The target is a ribbon-helix-helix domain-containing protein from Thermoprotei.

Target sequence: MKKRFGISISEDKYRVIDELSRKTNTARSLIVEKALEAYITAIKHKAEKHDCCGLIIVKYKKVSEEEITRKINKELVNAETHIHEGEVCVRIAYVKGSSDEIEKTITNLSSLVASVTFVPLD

Starting nanobody, numbered straight along the chain: QVQLQESGGGLVQPGGSLRLSCAASGSFFSLNLMGWYRQVPGKERELVATISGRGFTNFADSARGRFTISRGNAKNTVYLQMNNLKPEDTAVYYCWSKNIYFPPEETWGQGTQVTVSS

The predicted pose of the binder on its target:
């Protein structure tokens, strides 16, 4: 069962939603609902202690692989890959463990690199 | 939409202490990674300390042991307690906030001057 309520959003976000609706032949309400699903999932991972899994994505320049490796809790890492495109490198680690340990690892990495992101997969 | 306001900077003698405050307006800062950077003219901003939404902290080597970082009630305010200040700590201190989940988003304050001199 669907519920209705009104929202007020910035003009630039409205234009993007309207354009995506036309390009994909998708109702604007469905686009908003999908965005809310993504945001709600992220909030639950931020707020609650739990066992989880996901991807830590690190994008960096001029920082050695060794420095980054020292900031990662190796016990969490089940798989990883490295991508190098000129001066920019991307390290992607599939991690599994407690949300607290994952957040701690992300906090440690944020002291070295301009870009660190977590994508939950559970 | 989202703003960070620093306070607590000023002039202090070597060996003294200051407490910086950062008040966040807007929503959901209680879950963000937050912290402090500082900048000396002619240099890039450098990390001083960070604190996660769950309270995990990290410090630059220059700050470790002298500075502490904490979040206030409701976690929308971040404090940097700076002890045993040295002339080398003279800088503009910026509050910083980052959402490291989707969507990633970074916010900076306007800065507060800290001057350590006799």
């Amino acid at each position: 069962m669907k519920k209705r309520f009104g929202i007020s959003i910035s003009e630039d976000k409205y234009r993007v939603i309207d354009e995506l609706s036309r390009k994909t032949n998708t109702a604007r309400s469905l686009i908003v609902e999908k965005a809310l699903e993504a945001y709600i999932t992220a909030i639950k991972h931020k707020a609650e202690k739990h066992d989880c899994c996901g991807l830590i994505i690190v994008k960096y320049k001029k920082v050695s692989e060794e420095e980054i490796t020292r900031k990662i809790n190796k016990e969490l890492v089940n798989a990883e890959t490295h991508i190098h495109e000129g001066e920019v490198c991307v390290r992607i680690a599939y991690v599994k463990g407690s949300s607290d340990e994952i957040e701690k690892t992300i906090t440690n990495l944020s002291s070295l690199v301009a870009s660190v992101t977590f994508v939950p997969l559970d | 939409q989202v703003q960070l306001q620093e306070s607590g900077g000023g002039l202090v003698q070597p060996g003294g202490s200051l407490r910086l405050s950062c008040a966040a307006s807007g929503s959901f800062f209680s879950l963000n990674l937050m912290g402090w950077y500082r900048q000396v003219p002619g240099k890039e901003r450098e990390l001083v300390a960070t604190i996660s939404g769950r309270g995990f902290t990290n410090f630059a080597d220059s700050a470790r042991g002298r500075f502490t970082i904490s979040r206030g009630n409701a976690k929308n305010t971040v404090y940097l307690q700076m002890n045993n200040l040295k002339p080398e700590d003279t800088a503009v201190y910026y509050c910083w906030s980052k959402n490291i989940y989707f969507p990633p988003e970074e916010t900076w304050g306007q800065g507060t001057q800290v001057t350590v001199s006799s």

All structures and outcomes here are computed predictions, and none has been checked by experiment.

What is the expected binding outcome of Arg54Lys/Lys98Leu? These edits sit in the nanobody's CDR2 and CDR3 loops, whose starting contacts are unknown because the complex cannot be modelled reliably. Probably diminished binding, so the starting design stays. The variant's placement is just as uncertain. Swapping a charged lysine for leucine is the bigger chemical change, but no contacts explain the drop.

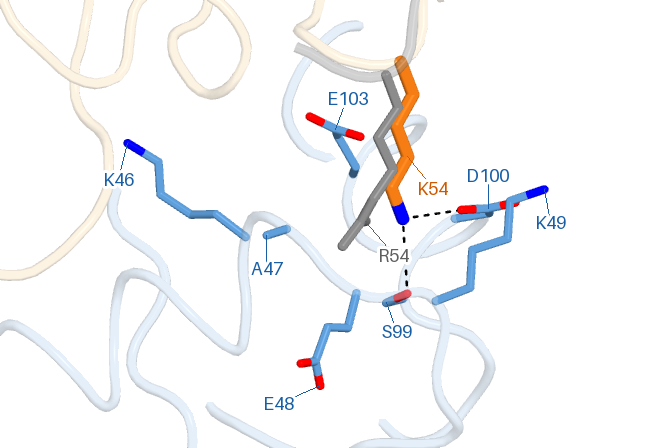
Arg54Lys is shown with the old side chain in gray, the new one in orange, and target residues including Lys46, Asp100 and Glu103 in blue. The close-ups each come from a single predicted structure, whose polar contacts are dashed; the text counts only contacts that most of the models share.

Does Leu33Ile/Pro103Gly, at CDR1 and CDR3 positions with no known partners, help, hurt or make no difference? The prediction is neutral, and neither edit is kept. Isoleucine moves a side-chain branch and glycine loosens the backbone, but the nanobody still finds no convincing position on the target.

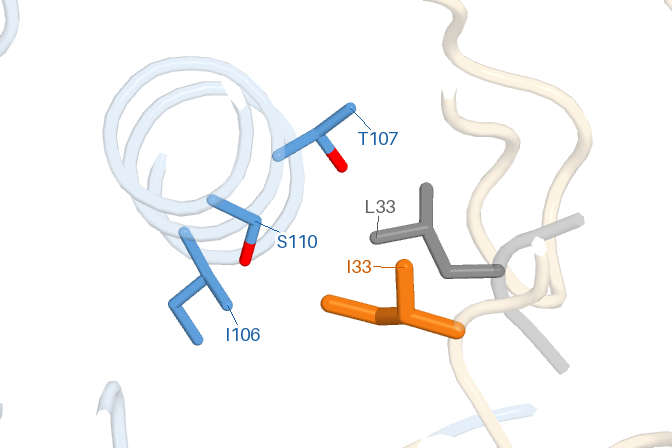
Leu33Ile is shown with target Ile106, Thr107 and Ser110.

What's the call on Asn58Asp/Ile100Tyr: keep, cut or indifferent? The old residues, in CDR2 and CDR3, have no contacts we can trust. Keep; predicted binding improves greatly, making this the best design so far. Asp58 forms a salt bridge with target Lys71 and a hydrogen bond to target Ser111. Tyr100 lies against the target's Lys46, Ile106 and Phe118, and its backbone hydrogen-bonds to that of Phe118. A large ring between helix and strand plausibly anchors the loop, though this round cannot divide the credit.

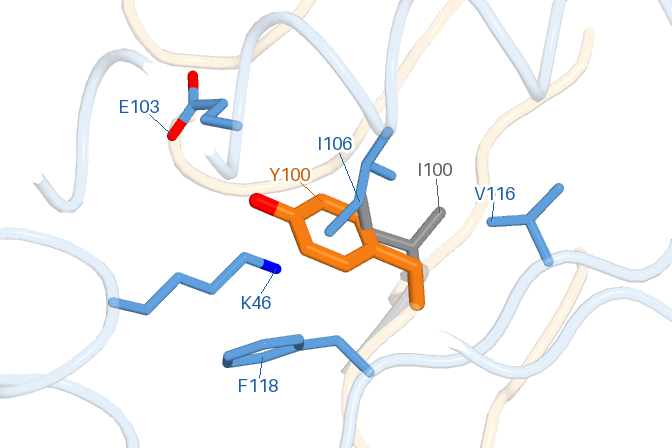
Ile100Tyr is shown with target Lys46, Ile106 and Phe118.

Does Leu33Asp/Tyr100Phe reduce predicted binding? Leu33 rests on target Thr107, while Tyr100 touches target Lys46, Ile106 and Phe118. Yes, sharply, and both edits are dropped. The complex can no longer be modelled with confidence. Burying a charge where leucine sat may be costly, but the missing tyrosine hydroxyl could matter too.

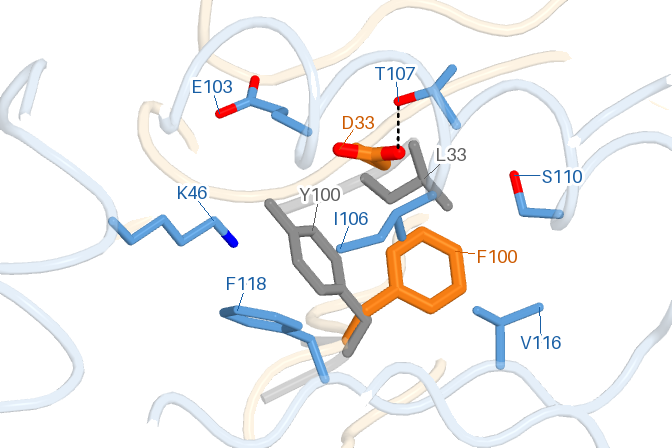
Leu33Asp/Tyr100Phe is shown with target Lys46, Ile106, Thr107 and Phe118.

What should we expect from Leu31Ile/Tyr100Ile? Leu31 in CDR1 touches target Lys46 and Ala47, with a backbone hydrogen bond to the lysine, and Tyr100 spans target Lys46, Ile106 and Phe118. Probably much weaker binding, so the pair is discarded. Ile31 retains only its packing against Lys46. Ile100 keeps the backbone bond, but its side chain reaches only Ile106. Binder Asn32 and Asn99 also lose hydrogen bonds to Lys46, and binder Tyr101 its bond to target His45, suggesting that both loops sit less snugly.

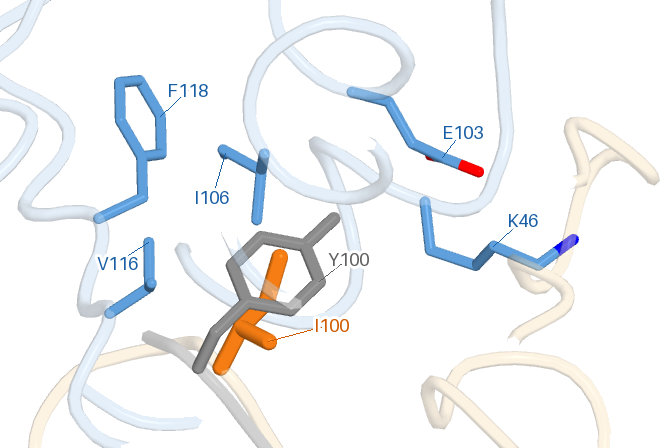
Tyr100Ile is shown with target Lys46, Ile106 and Phe118.

How does Thr50Leu/Arg54Ser rate: helpful, harmful or neutral? In CDR2, Thr50 hydrogen-bonds to the backbone of target Thr107. Arg54 makes salt bridges to target Asp100 and Glu103, plus hydrogen bonds to target Lys46, Glu48 and Ser99. It is predicted to help, and both edits carry forward. Leu50 settles against target Ser110 and Ser111, while Ser54 bonds to Glu103 through both backbone and side chain. Better packing may outweigh the lost bridges, especially as a long, flexible arginine is costly to pin down.

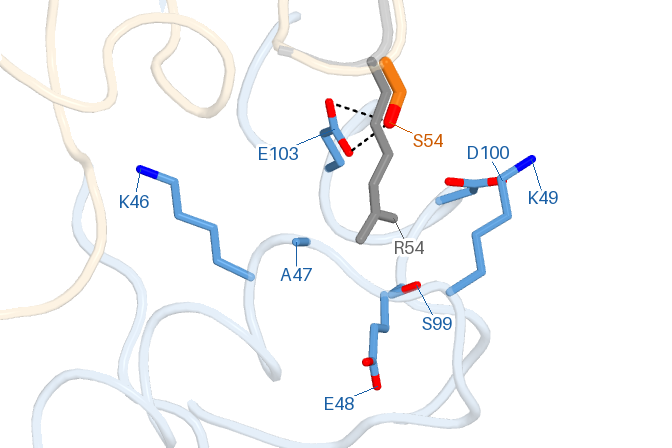
Arg54Ser is shown with target Lys46, Glu48, Ser99, Asp100 and Glu103.

Is Ser30Asn/Gly53Arg one to keep, cut or shrug at? Ser30 in CDR1 has no lasting contact, and Gly53 in CDR2 bonds to target Glu103 through its backbone. A shrug; predicted binding is flat, and the best design so far stands. Asn30 remains unengaged. Arg53 adds a salt bridge to Glu103 and a bond to the backbone of target Lys46. However, binder Leu31 and Asn32 lose their bonds to that lysine, and binder Phe56 leaves target Thr107, so gains and losses may cancel.

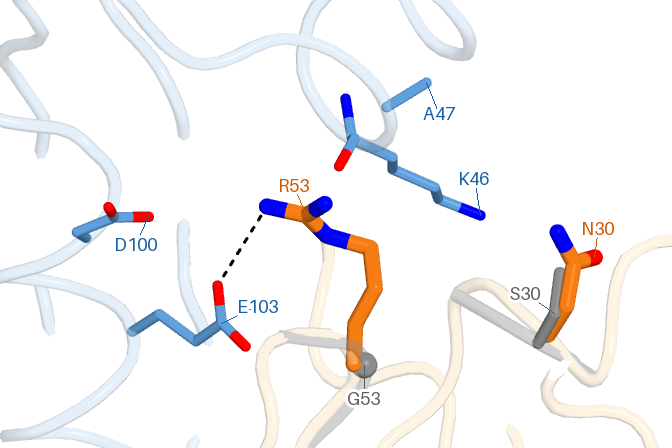
Ser30Asn/Gly53Arg is shown with target Lys46, Ala47, Asp100 and Glu103.

Does Phe56Asn/Asp58Lys weaken modelled binding? Phe56 in CDR2 covers Asp100, Glu103, Lys104 and Thr107 on a target helix, and Asp58 engages target Lys71 and Ser111. Yes, it does, and neither edit stays. Asn56 touches only Lys104. Lys58 finds a hydrogen bond to target Asn108 but gives up the salt bridge, and binder Leu31, Leu33 and Gly53 lose contacts as well. Removing the ring, placing a positive charge near Lys71, or both could be responsible.

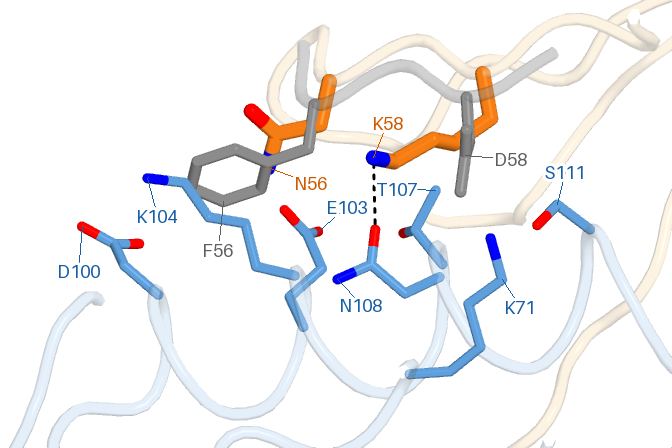
Phe56Asn/Asp58Lys is shown with target Lys71, Lys104, Thr107, Asn108 and Ser111.

What is the expected effect of Phe28Met/Thr57Leu? Phe28 in CDR1 leans on target Tyr39 and Ile43, while Thr57 in CDR2 only grazes target Thr107 and Asn108. Probably unchanged binding, so the edits are left behind. Each replacement keeps the same partners, which suggests that position 28 has no special need for a ring and that position 57 is peripheral.

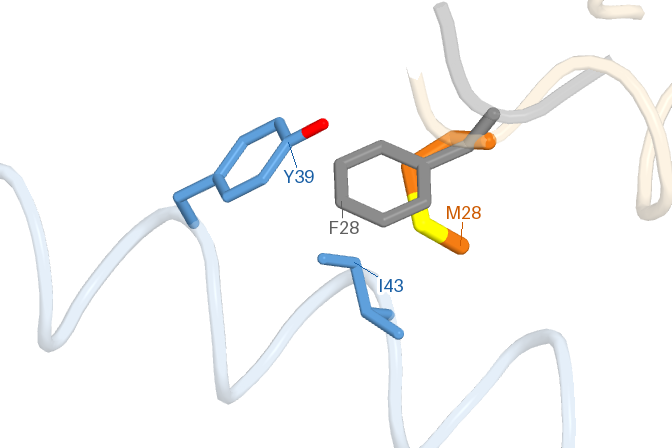
Phe28Met is shown with target Tyr39 and Ile43.

Does Phe28Ile/Asn32Asp/Gly53Arg help, hurt or do neither? Phe28 touches target Tyr39 and Ile43, Asn32 in CDR1 hydrogen-bonds to target Lys46, and the Gly53 backbone bonds to target Glu103. It helps in the prediction, and all three edits join the best design so far. Asp32 now forms a salt bridge with Lys46, Ile28 has no stable partner, and Arg53 makes only the existing backbone bond. Binder Phe29 takes over from Leu31 in bonding to Lys46 and also meets Ile43. The new charge pair is a likely contributor, though no variant isolates it.

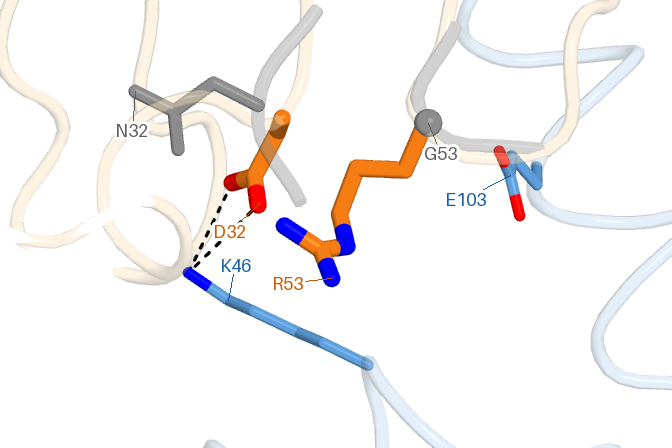
Asn32Asp/Gly53Arg is shown with target Lys46 and Glu103.

Keep, cut or indifferent on Lys98Trp/Phe102Lys? In CDR3, Lys98 hydrogen-bonds to the backbone of target Ala114 and Val116. Phe102 lies over target Thr117 and Val119, pairing backbones with target Phe118. Cut; predicted binding worsens greatly, and no reliable complex emerges. Tryptophan probably cannot reproduce lysine's bonds, and a charge at 102 would be a poor match for the valine, but either edit could dominate.

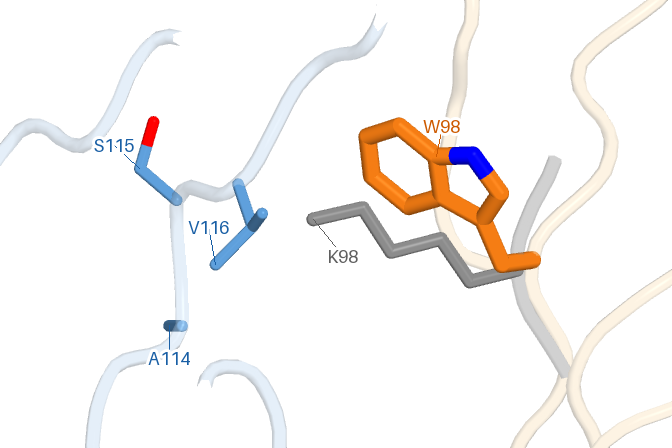
Lys98Trp is laid onto the earlier design's pose, with target Ala114, Ser115 and Val116.

Does Leu50Thr/Ser54Arg/Tyr100Ile lower predicted binding? Leu50 currently touches target Thr107, Ser110 and Ser111, Ser54 bonds to target Glu103, and Tyr100 sits against target Ile106 and Phe118. Yes, by a wide margin, so these reversions are rejected. Arg54 regains its salt bridges, but Thr50 merely brushes the helix, Ile100 loses the packing with Phe118, and binder Phe102 leaves target Thr117. The charge pairs apparently cannot make up for a looser fit.

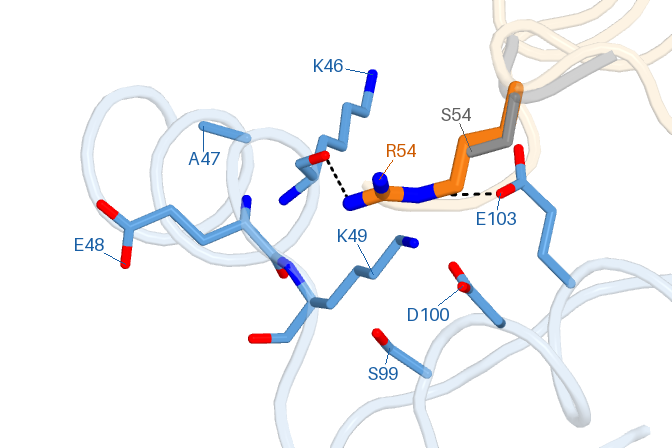
Ser54Arg is shown with target Lys46, Glu48, Asp100 and Glu103.

What outcome is predicted for Phe29Trp/Phe56His? Phe29 contacts target Ile43 and Lys46, and Phe56 covers target Asp100, Glu103, Lys104 and Thr107. Probably similar binding, and the edits are not adopted. Trp29 also reaches target Ala47, and binder Ser27 gains a bond to target Tyr39. His56 hydrogen-bonds to Asp100 while preserving the rest of the packing. Both positions seem to accept another flat ring.

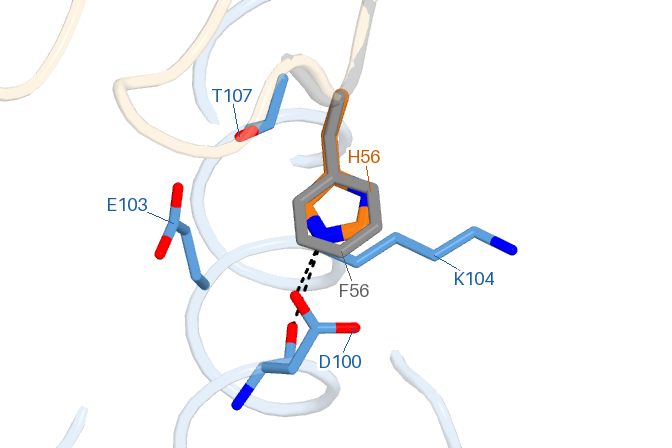
Phe56His is shown with target Asp100, Glu103, Lys104 and Thr107.

Is Asp58Gly/Pro104Ala helpful, harmful or neutral? Asp58 pairs with target Lys71 and bonds to target Ser111, while Pro104 in CDR3 touches target Thr117. The computed result is neutral, leaving the best design so far unchanged. Ala104 preserves its contact, but Gly58 hardly reaches the target, and binder Leu50 loses Ser111. The salt bridge therefore looks dispensable, hinting that Tyr100 mattered more when it arrived with Asp58.

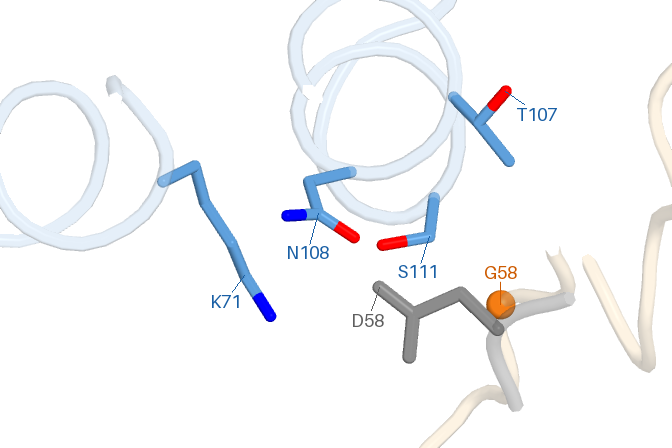
Asp58Gly is shown with target Lys71, Thr107, Asn108 and Ser111.

What's the verdict on Asn99Tyr/Tyr100Met? Asn99 in CDR3 hydrogen-bonds to target Lys46, and Tyr100 presses against target Ile106 and Phe118. Cut; modelled binding worsens. Tyr99 touches target Tyr39 instead, and Met100 retains Ile106 and the backbone pairing but no longer packs against Phe118. The loop gains backbone bonds to target Thr117, yet binder Phe102 loses its packing there and on target Val119. The new bonds may not repay the lost nonpolar contact.

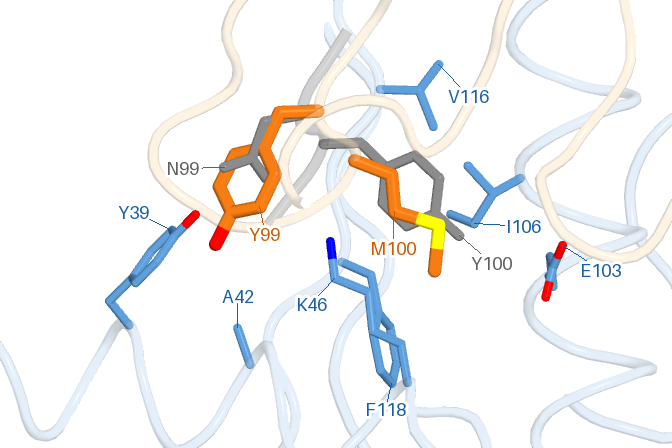
Asn99Tyr/Tyr100Met is shown with target Tyr39, Lys46, Ile106 and Phe118.

Does Phe56Tyr/Lys98Tyr/Tyr100Asn reduce expected binding? Phe56 lies along the target helix from Asp100 to Thr107, Lys98 bonds to the backbone of target Ala114 and Val116, and Tyr100 meets target Ile106 and Phe118. Yes, severely, and the edits are dropped. Tyr56 covers less of the helix, Tyr98 only skims the strand, and binder Leu50 loses Thr107. Asn100 gains a bond to the Val116 backbone but gives up packing with Phe118. A weaker hold on the strand is a plausible cause, though the three edits cannot be separated.

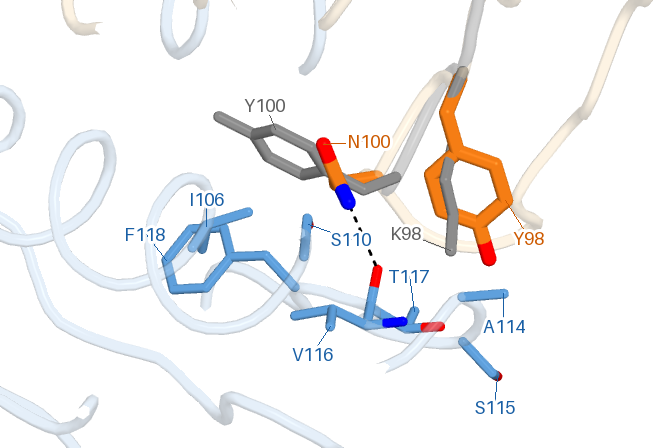
Lys98Tyr/Tyr100Asn is shown with target Ile106, Ala114, Val116 and Phe118.

The best design overall comes from round ten and carries Phe28Ile/Asn32Asp/Thr50Leu/Gly53Arg/Arg54Ser/Asn58Asp/Ile100Tyr. It is predicted to bind far better than the start, with moderate confidence in the modelled interface.

Final sequence: QVQLQESGGGLVQPGGSLRLSCAASGSIFSLDLMGWYRQVPGKERELVALISRSGFTDFADSARGRFTISRGNAKNTVYLQMNNLKPEDTAVYYCWSKNYYFPPEETWGQGTQVTVSS

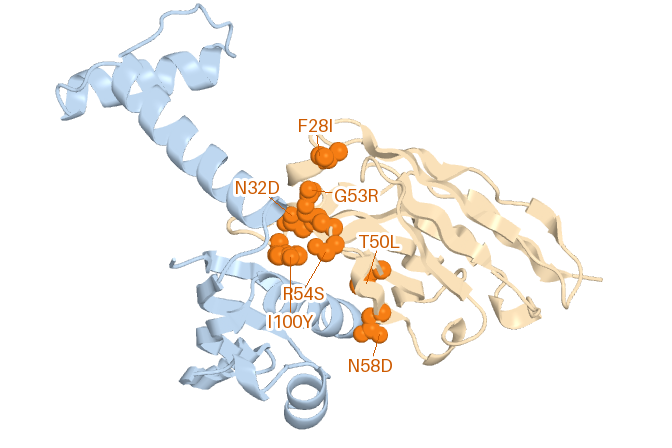
The whole final complex is shown with the target in pale blue, the binder in pale orange, and side chains that differ from the start as orange spheres.

The predictions favor a binder whose CDR3 pairs backbones with the target strand at Phe118. Tyr100 appears central, since every variant replacing it fares worse, although always alongside other edits. Around it, the binder is best served by Lys98 reaching the target backbone, Asn99 bonding to target Lys46, and aromatic rings at 101 and 102.

Along the target helix from Asp100 to Ser111, the predictions favor leucines at binder positions 33 and 50, a small hydrogen-bonding residue at 54, and a flat ring at 56. An acid at binder position 32 suits target Lys46, while the one at 58 looks optional. The changes to avoid, each judged in combination, are charges at 33 or 102, lysine at 58, a small polar residue at 56, bulky rings at 98 or 99, and trading close packing for extra salt bridges.